Fitting a Minibinder to a Marivirga Sigma Factor

A lysine near the end of a helix offers a binder two things at once: a charged tip to pair with and a hydrocarbon stem to lie against. One such lysine sits in the binding site of our target, the RNA polymerase sigma-24 subunit (ECF subfamily) from Marivirga. All structures and binding effects described here are computed, and none has been measured.

Target sequence: MKQKLIQQFYQDYQEKLIKFAFALMRSQENAEEAVHNVFRRLWASDKLSEIEKPYPYLIQCTKFEAYAILAQEKKQKEVNLQFLKSEAEEKRLVETNENRLIQLRTAIDSLPPKCKKIMRLKVDDGLTHREISDYLKLSKKTVENQVTIAIKKIKKYLSDH

Starting binder: SEEEVVKQITEVIENSGLDPEELMSILEEIIEDLIENSGEEFSEEEVRRIHQQGFRAFLIYFL

The two are predicted to dock like this:
């Protein structure tokens, strides 16, 4: 019965999903609503046993519900513009480590030519996978695969140094 | 602001709970959605810098 599986997903993932939704939405109430909507839809679904990777699936569901709520609020905010000032300021600044970025650039320079070229376009020039696909005349999937390969090689490089 | 969007991207990266490959597969969509939902209009150069900083933040966090 799917009740036990849904209860297990709720116990395992609810807190993480709410944190993710909060990062997207900047509102605890909205984040909780988005996640509750996810689980409400899961009750209506008959695909639960077919989910190979539950957490990535739930993250996508949460993203969808969050964006639906944000779209509704954007319409209301356009009517009510004067009250944008008091956003909660969370001092969770992770300062960019200049030394870390230098290490990453060194690791990128050690990559095979195709991986290196794609990673330089992303890191130095800020191109998306679609833009790189158009520029190099490669499929978007090929670009995505090269980025995945590059990440694994960089991880190994940094682990060895 | 550009900086606020990058800060938000960093928070998403830290709180997604996905492994790097899973997050990378949706990261650009998330960045584009955060830009759209910021309520600001960014130049093409500003959007490119936001993507650049978001990807750098991803690498720094996971690697």
């Amino acid at each position: 019965m799917k009740q036990k599986l849904i209860q297990q997903f709720y116990q395992d993932y609810q807190e993480k999903l709410i944190k993710f939704a909060f990062a997207l939405m900047r509102s605890q109430e909205n984040a909780e609503e988005a996640v509750h909507n996810v689980f409400r839809r899961l009750w209506a679904s008959d695909k639960l046993s077919e989910i190979e990777k539950p957490y990535p699936y739930l993250i996508q569901c949460t993203k969808f519900e969050a964006y639906a709520i944000l779209a509704q609020e954007k319409k209301q905010k356009e009517v009510n513009l004067q009250f944008l000032k008091s956003e909660a300021e969370e001092k969770r600044l992770v300062e960019t480590n200049e030394n870390r970025l230098i290490q990453l650039r060194t690791a990128i320079d050690s990559l095979p030519p195709k991986c290196k070229k794609i990673m330089r376009l992303k890191v130095d020039d800020g191109l998306t996978h679609r833009e790189i696909s158009d520029y190099l005349k490669l499929s978007k999937k090929t670009v995505e695969n090269q980025v995945t390969i590059a990440i694994k090689k960089i991880k190994k490089y940094l682990s060895d140094h | 602001s550009e900086e606020e969007v990058v800060k938000q991207i960093t928070e998403v990266i830290e709180n997604s709970g996905l492994d790097p490959e899973e997050l990378m597969s949706i990261l650009e969509e998330i960045i584009e959605d955060l830009i759209e939902n910021s309520g600001e209009e960014f130049s093409e150069e500003e959007v490119r810098r936001i993507h650049q900083q978001g990807f750098r933040a991803f690498l720094i966090y996971f690697l």

The binder has 63 residues and three helices. Helix 1 lies against target Phe20, Ala23 and Leu24, helix 2 reaches from target His129 to Lys74, and helix 3 runs past target Val123 toward Leu104. The lysine is Lys122. Each mutant is made from the current lead, initially the starting binder, and compared with it.

The first mutant, K7R with E28R, is predicted to weaken binding greatly. Binder Glu28 forms a salt bridge with target Lys122 and a hydrogen bond to the backbone of His129, whereas binder Lys7 only grazes the target. The mutant has no reliable modelled placement. Putting arginine beside a lysine is the likely problem, though the changes are not separated.

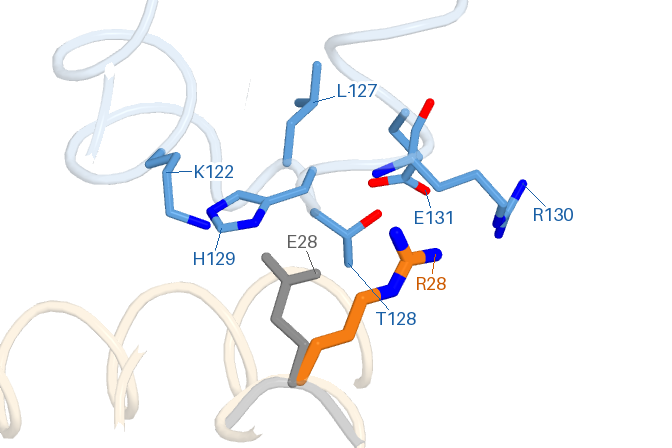
E28R overlaid on the earlier pose near target Lys122, Thr128 and His129, with the old side chain gray, the new one orange and target residues blue. Only one of the repeated predictions is pictured each time, with dashes for its possible hydrogen bonds; the discussion ignores those that don't recur across predictions.

R48Y, in helix 3, is predicted to be tolerated. The arginine pairs with target Glu131 and rests against Asp125 and Gly126. Tyrosine hydrogen-bonds to Glu131 instead, suggesting that a positive charge is dispensable here. The lead is unchanged.

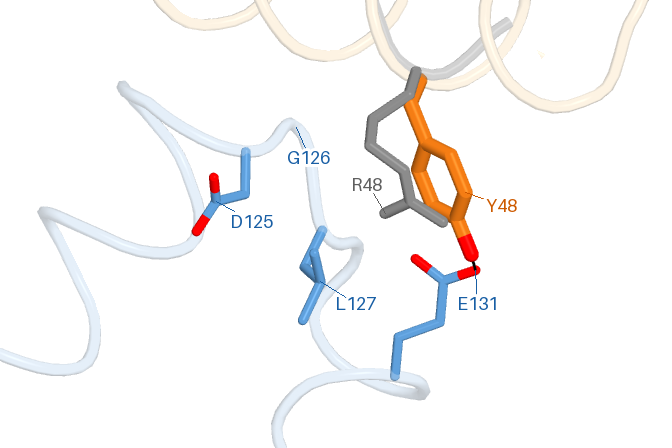
R48Y beside target Asp125, Gly126 and Glu131.

With F55P, the modelled interaction gets much weaker. Binder Phe55, in helix 3, nestles against target Met119, Lys122 and Val123. Proline removes the ring and probably distorts the helix, since it cannot donate a backbone hydrogen bond. No trustworthy complex emerges.

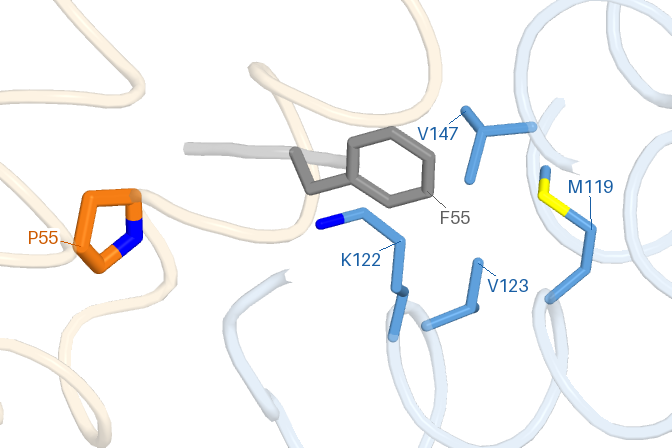
F55P overlaid on the earlier pose near target Met119, Lys122 and Val123.

Combining E36S with F55V comes out behind in the prediction. Valine reaches only Lys122 on the target, serine gives up the backbone hydrogen bond from binder position 36 to target Lys74, and the binder shifts. Valine may be too short for this hollow, but either change could contribute.

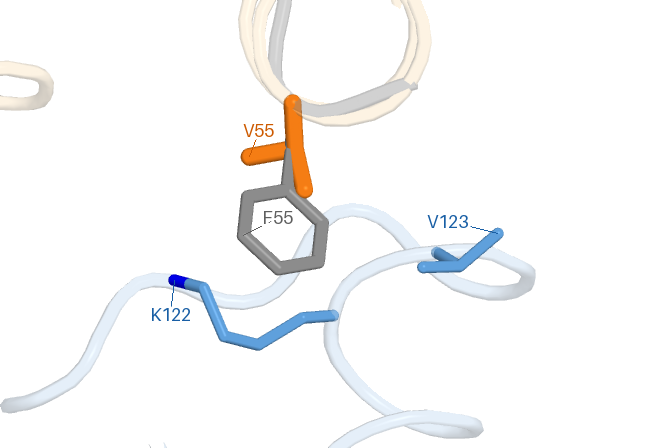
F55V near target Lys122 and Val123, with the old binder overlaid on the new pose.

E11F with E29D is predicted to strengthen binding. In helix 1, Glu11 trades its salt bridge to target Arg26 for a ring lying against Ala23 and Arg26. In helix 2, the shorter Asp29 loses its predecessor's salt bridge to target Lys63. Binder Leu18 and Ile26 also settle onto target Phe20. Better nonpolar packing plausibly outweighs the lost ion pairs, and both changes enter the current lead.

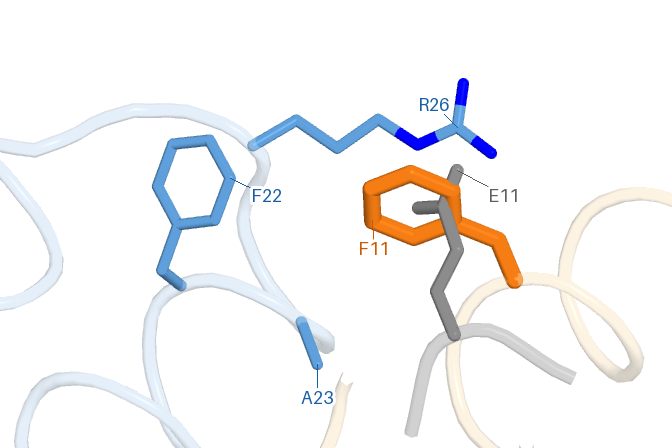
E11F beside target Phe22, Ala23 and Arg26.

F11L leaves predicted binding about the same. Leucine still covers target Ala23 but no longer lies against Arg26, so a nonpolar side chain seems sufficient without an aromatic ring. The lead keeps Phe11.

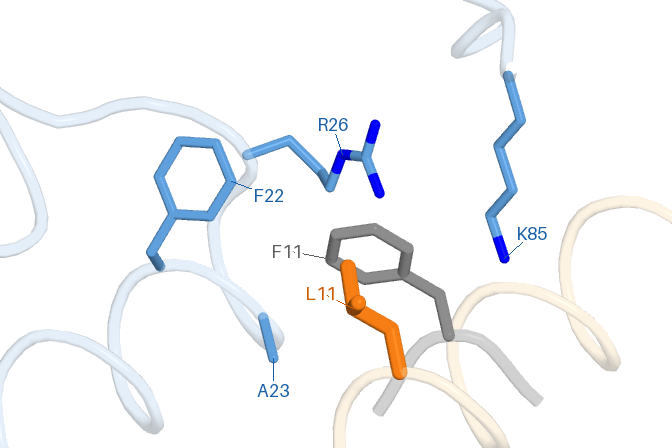
F11L beside target Ala23 and Arg26.

The triple change E4P, T10Q and R48H is predicted to be advantageous. Binder His48 hydrogen-bonds to target Glu131 and touches Leu127. In helix 1, Pro4 makes no lasting contact, Gln10 merely brushes target Val94, and Val6 now leans on that same valine. These modest differences do not reveal which change matters. All three are carried forward.

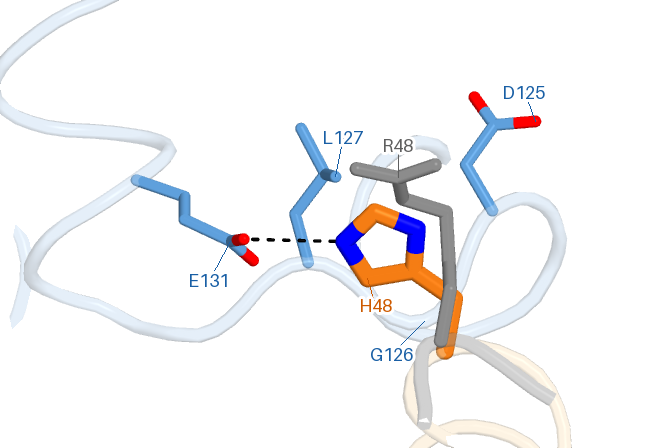
R48H beside target Leu127 and Glu131.

A mutant carrying E28S, F55W and I60Q falls far behind in the prediction. Serine cannot keep the salt bridge to target Lys122. Tryptophan touches target Lys122 and Val147 but leaves Met119 and Val123, while glutamine, in helix 3, lies against target Arg100 and Leu101. The losses around Lys122 are the likeliest cause.

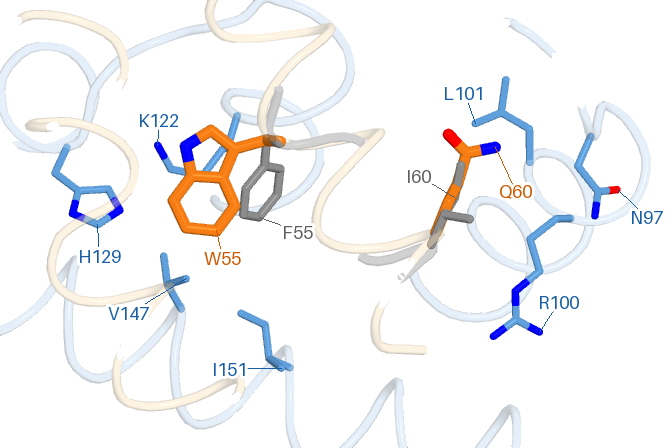
F55W and I60Q among target Arg100, Leu101, Lys122 and Val147.

E28L with I60W is also predicted to be very damaging. Leucine touches target His129 but provides neither the salt bridge nor the hydrogen bond of Glu28. Tryptophan spreads over target Arg100, Leu101 and Leu104, yet binder Leu63 loses its contact with Leu104. The missing carboxylate and crowding by the large ring may both count.

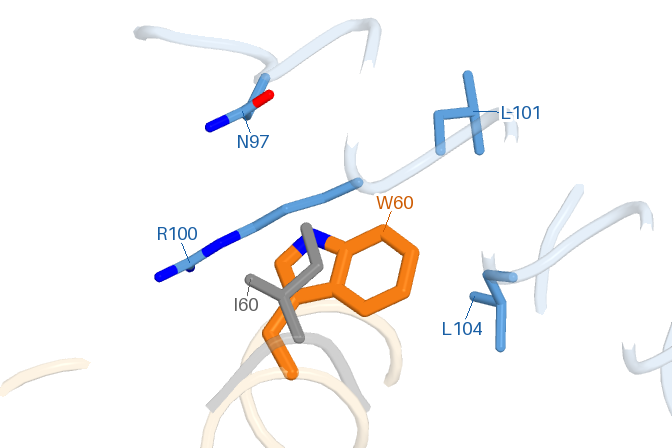
I60W beside target Arg100, Leu101 and Leu104.

When F11E, H48R and F55Y are combined, the modelled interaction gets far weaker. Binder Glu11 finds no stable partner, Arg48 regains the salt bridge to target Glu131, and the pose moves. Tyrosine lies against target Lys122 and Gly126, away from Met119 and Val123. Its hydroxyl may suit that nonpolar hollow poorly, although the other changes undo parts of earlier gains.

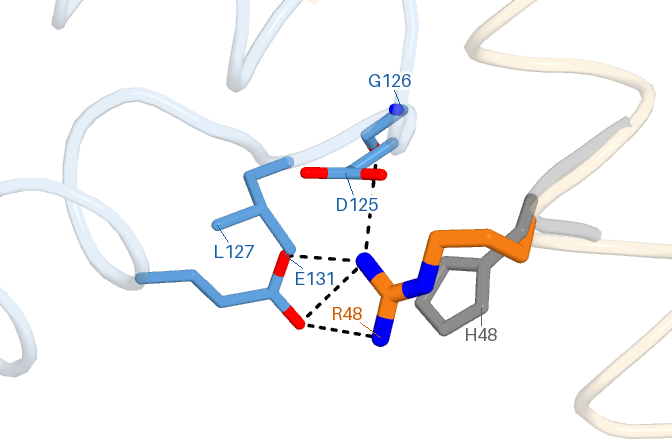
H48R near target Asp125, Leu127 and Glu131, with the old binder overlaid on the new pose.

L63M, at the binder's C-terminus, makes little predicted difference. Methionine retains target Leu104, Ile154 and Lys155, exchanges Ile151 for Leu158, and drops the backbone hydrogen bond to Arg100. Either flexible nonpolar side chain appears to fit, and Leu63 stays.

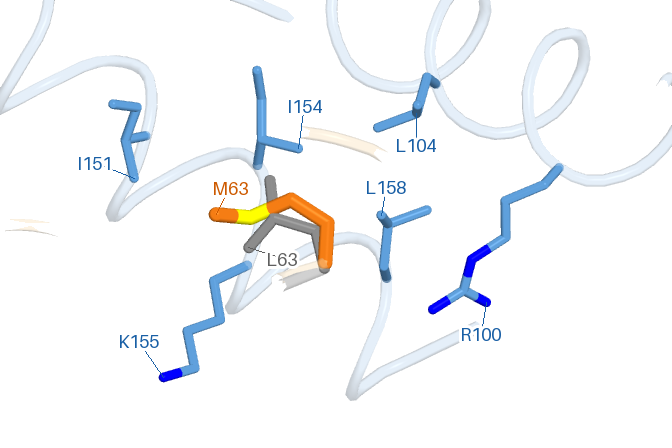
L63M among target Leu104, Ile151, Ile154 and Leu158.

The prediction is similarly indifferent to Q53H. This helix 3 glutamine only skims target Val94, and histidine makes no persistent contact, so little seems to be at stake. The change is not kept.

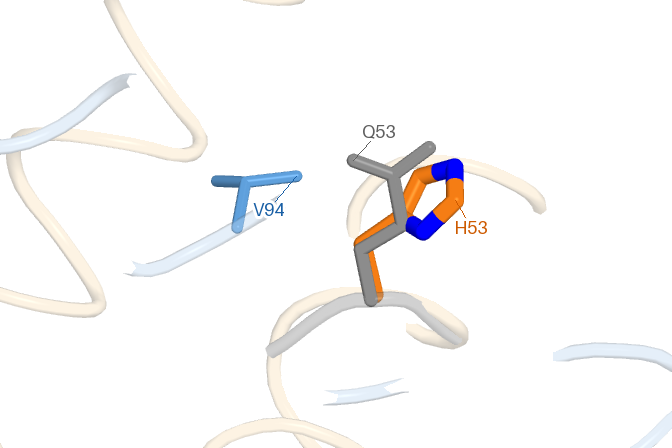
Q53H near target Val94.

E28D, Q52R and R56Q together are predicted to be tolerated. Binder Asp28 preserves both the salt bridge to target Lys122 and the hydrogen bond to the His129 backbone, which suggests that the carboxylate matters more than its reach. Arg52 rests on target Val123 and Asp124, losing a hydrogen bond to the latter's backbone. Gln56 keeps the bond to the Val123 backbone while removing a positive charge near target Arg105. With no net gain, the current lead stands.

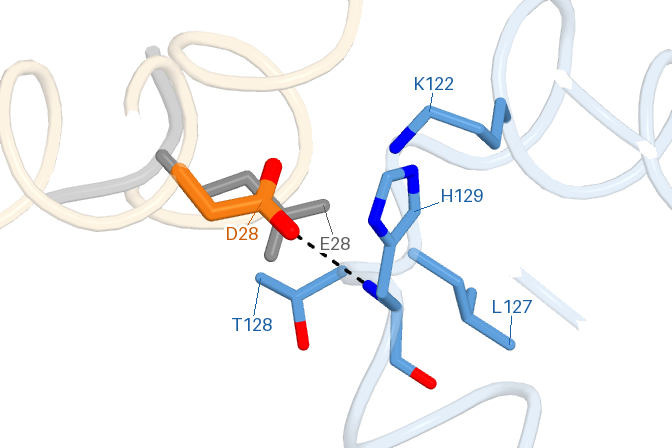
E28D beside target Lys122, Thr128 and His129.

I60R comes out roughly level in the prediction. Isoleucine lies against target Asn97 and Arg100, whereas arginine makes only glancing contacts. That packing apparently contributes little, and the lead retains Ile60.

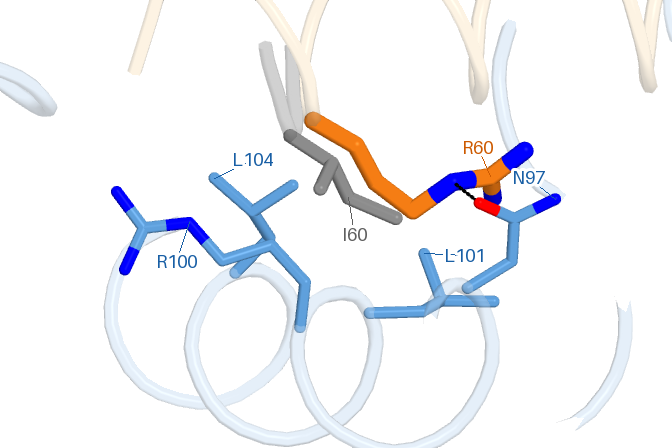
I60R near target Asn97, Arg100 and Leu104.

Q52H is predicted to weaken binding sharply. Binder Gln52 hydrogen-bonds to the backbone of target Asp124. Histidine bonds to the Val123 backbone instead and presses on Gly126, while binder His48 loses its hold on target Leu127 and Glu131. Since arginine was accepted in the earlier combination, the trouble may be a rigid ring disturbing the fit along this loop.

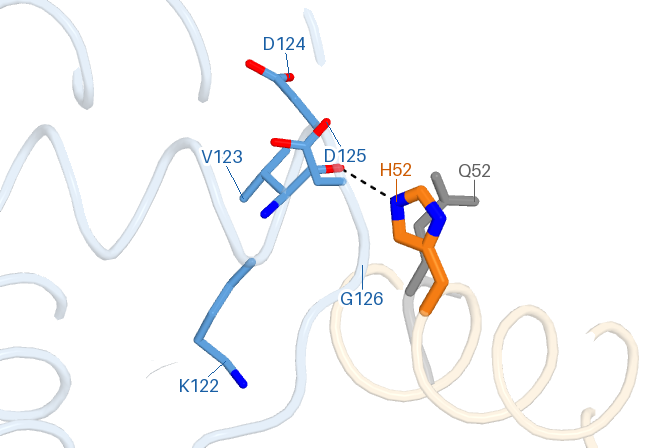
Q52H beside target Val123, Asp124 and Gly126.

With N37L, the modelled interaction gets stronger. The helix 2 asparagine hardly reaches target Tyr67 and Lys74. Leucine settles among target Tyr67, Leu70, Ala71 and Leu81, and its backbone hydrogen-bonds to Lys74. Binder Gln8 also gains hydrogen bonds to target Arg26 and the backbone of Ala23 and Leu24. Covering a nonpolar patch probably explains the benefit, and this mutant becomes the current lead.

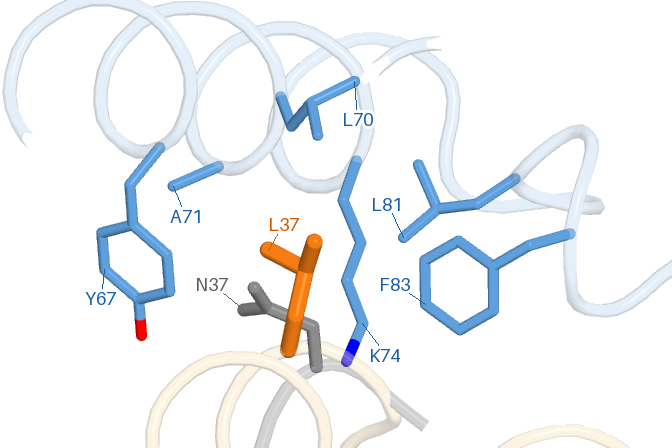
N37L among target Tyr67, Leu70, Ala71, Lys74 and Leu81.

Q8E, F11E and F55N together are predicted to be severely damaging. Binder Glu8 loses the glutamine's hydrogen bonds, as expected if the backbone carbonyls there need a donor. Glu11 scarcely touches target Ala23. Asn55 bonds to the target Lys122 backbone but abandons the nonpolar packing, and the binder shifts. The loss cannot be assigned to any one change.

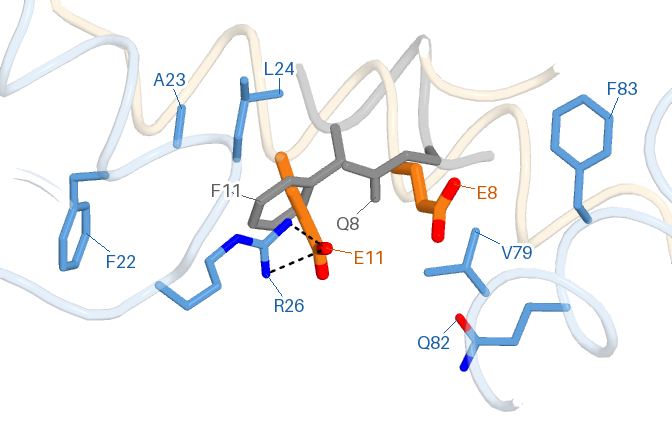
Q8E and F11E near target Ala23, Leu24, Arg26 and Phe83.

The best design overall is the N37L mutant, which also carries E4P, T10Q, E11F, E29D and R48H. Its interface is modelled with confidence, and it is predicted to bind far more strongly than the starting binder.

Final binder: SEEPVVKQIQFVIENSGLDPEELMSILEDIIEDLIELSGEEFSEEEVHRIHQQGFRAFLIYFL

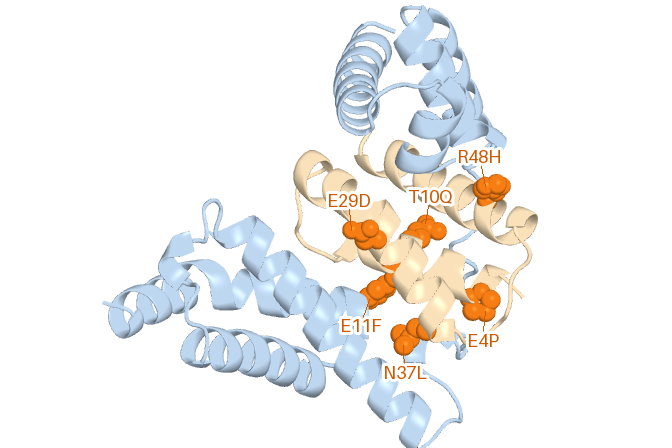
The final complex, with the target pale blue, the binder pale orange and side chains that differ from the start as orange spheres.

For this target, the predictions favor an acidic residue at binder position 28, facing target Lys122 and His129, and phenylalanine at 55, against target Met119 and Val123. Every mutant lacking either comes out behind, although most carry other changes too. They also favor leucine at 37 for the patch around target Tyr67 and Leu70, phenylalanine or leucine at 11 over target Ala23, and leucine or methionine at 63 beside target Leu104. Among the polar contacts, they support a hydrogen-bond donor at 48 for target Glu131 and, less certainly, glutamine at 8. Binder positions 53 and 60 allow some freedom. The clearest things to avoid are proline at 55 and histidine at 52, followed by loss of the negative charge at 28 and smaller, bulkier or more polar replacements for Phe55.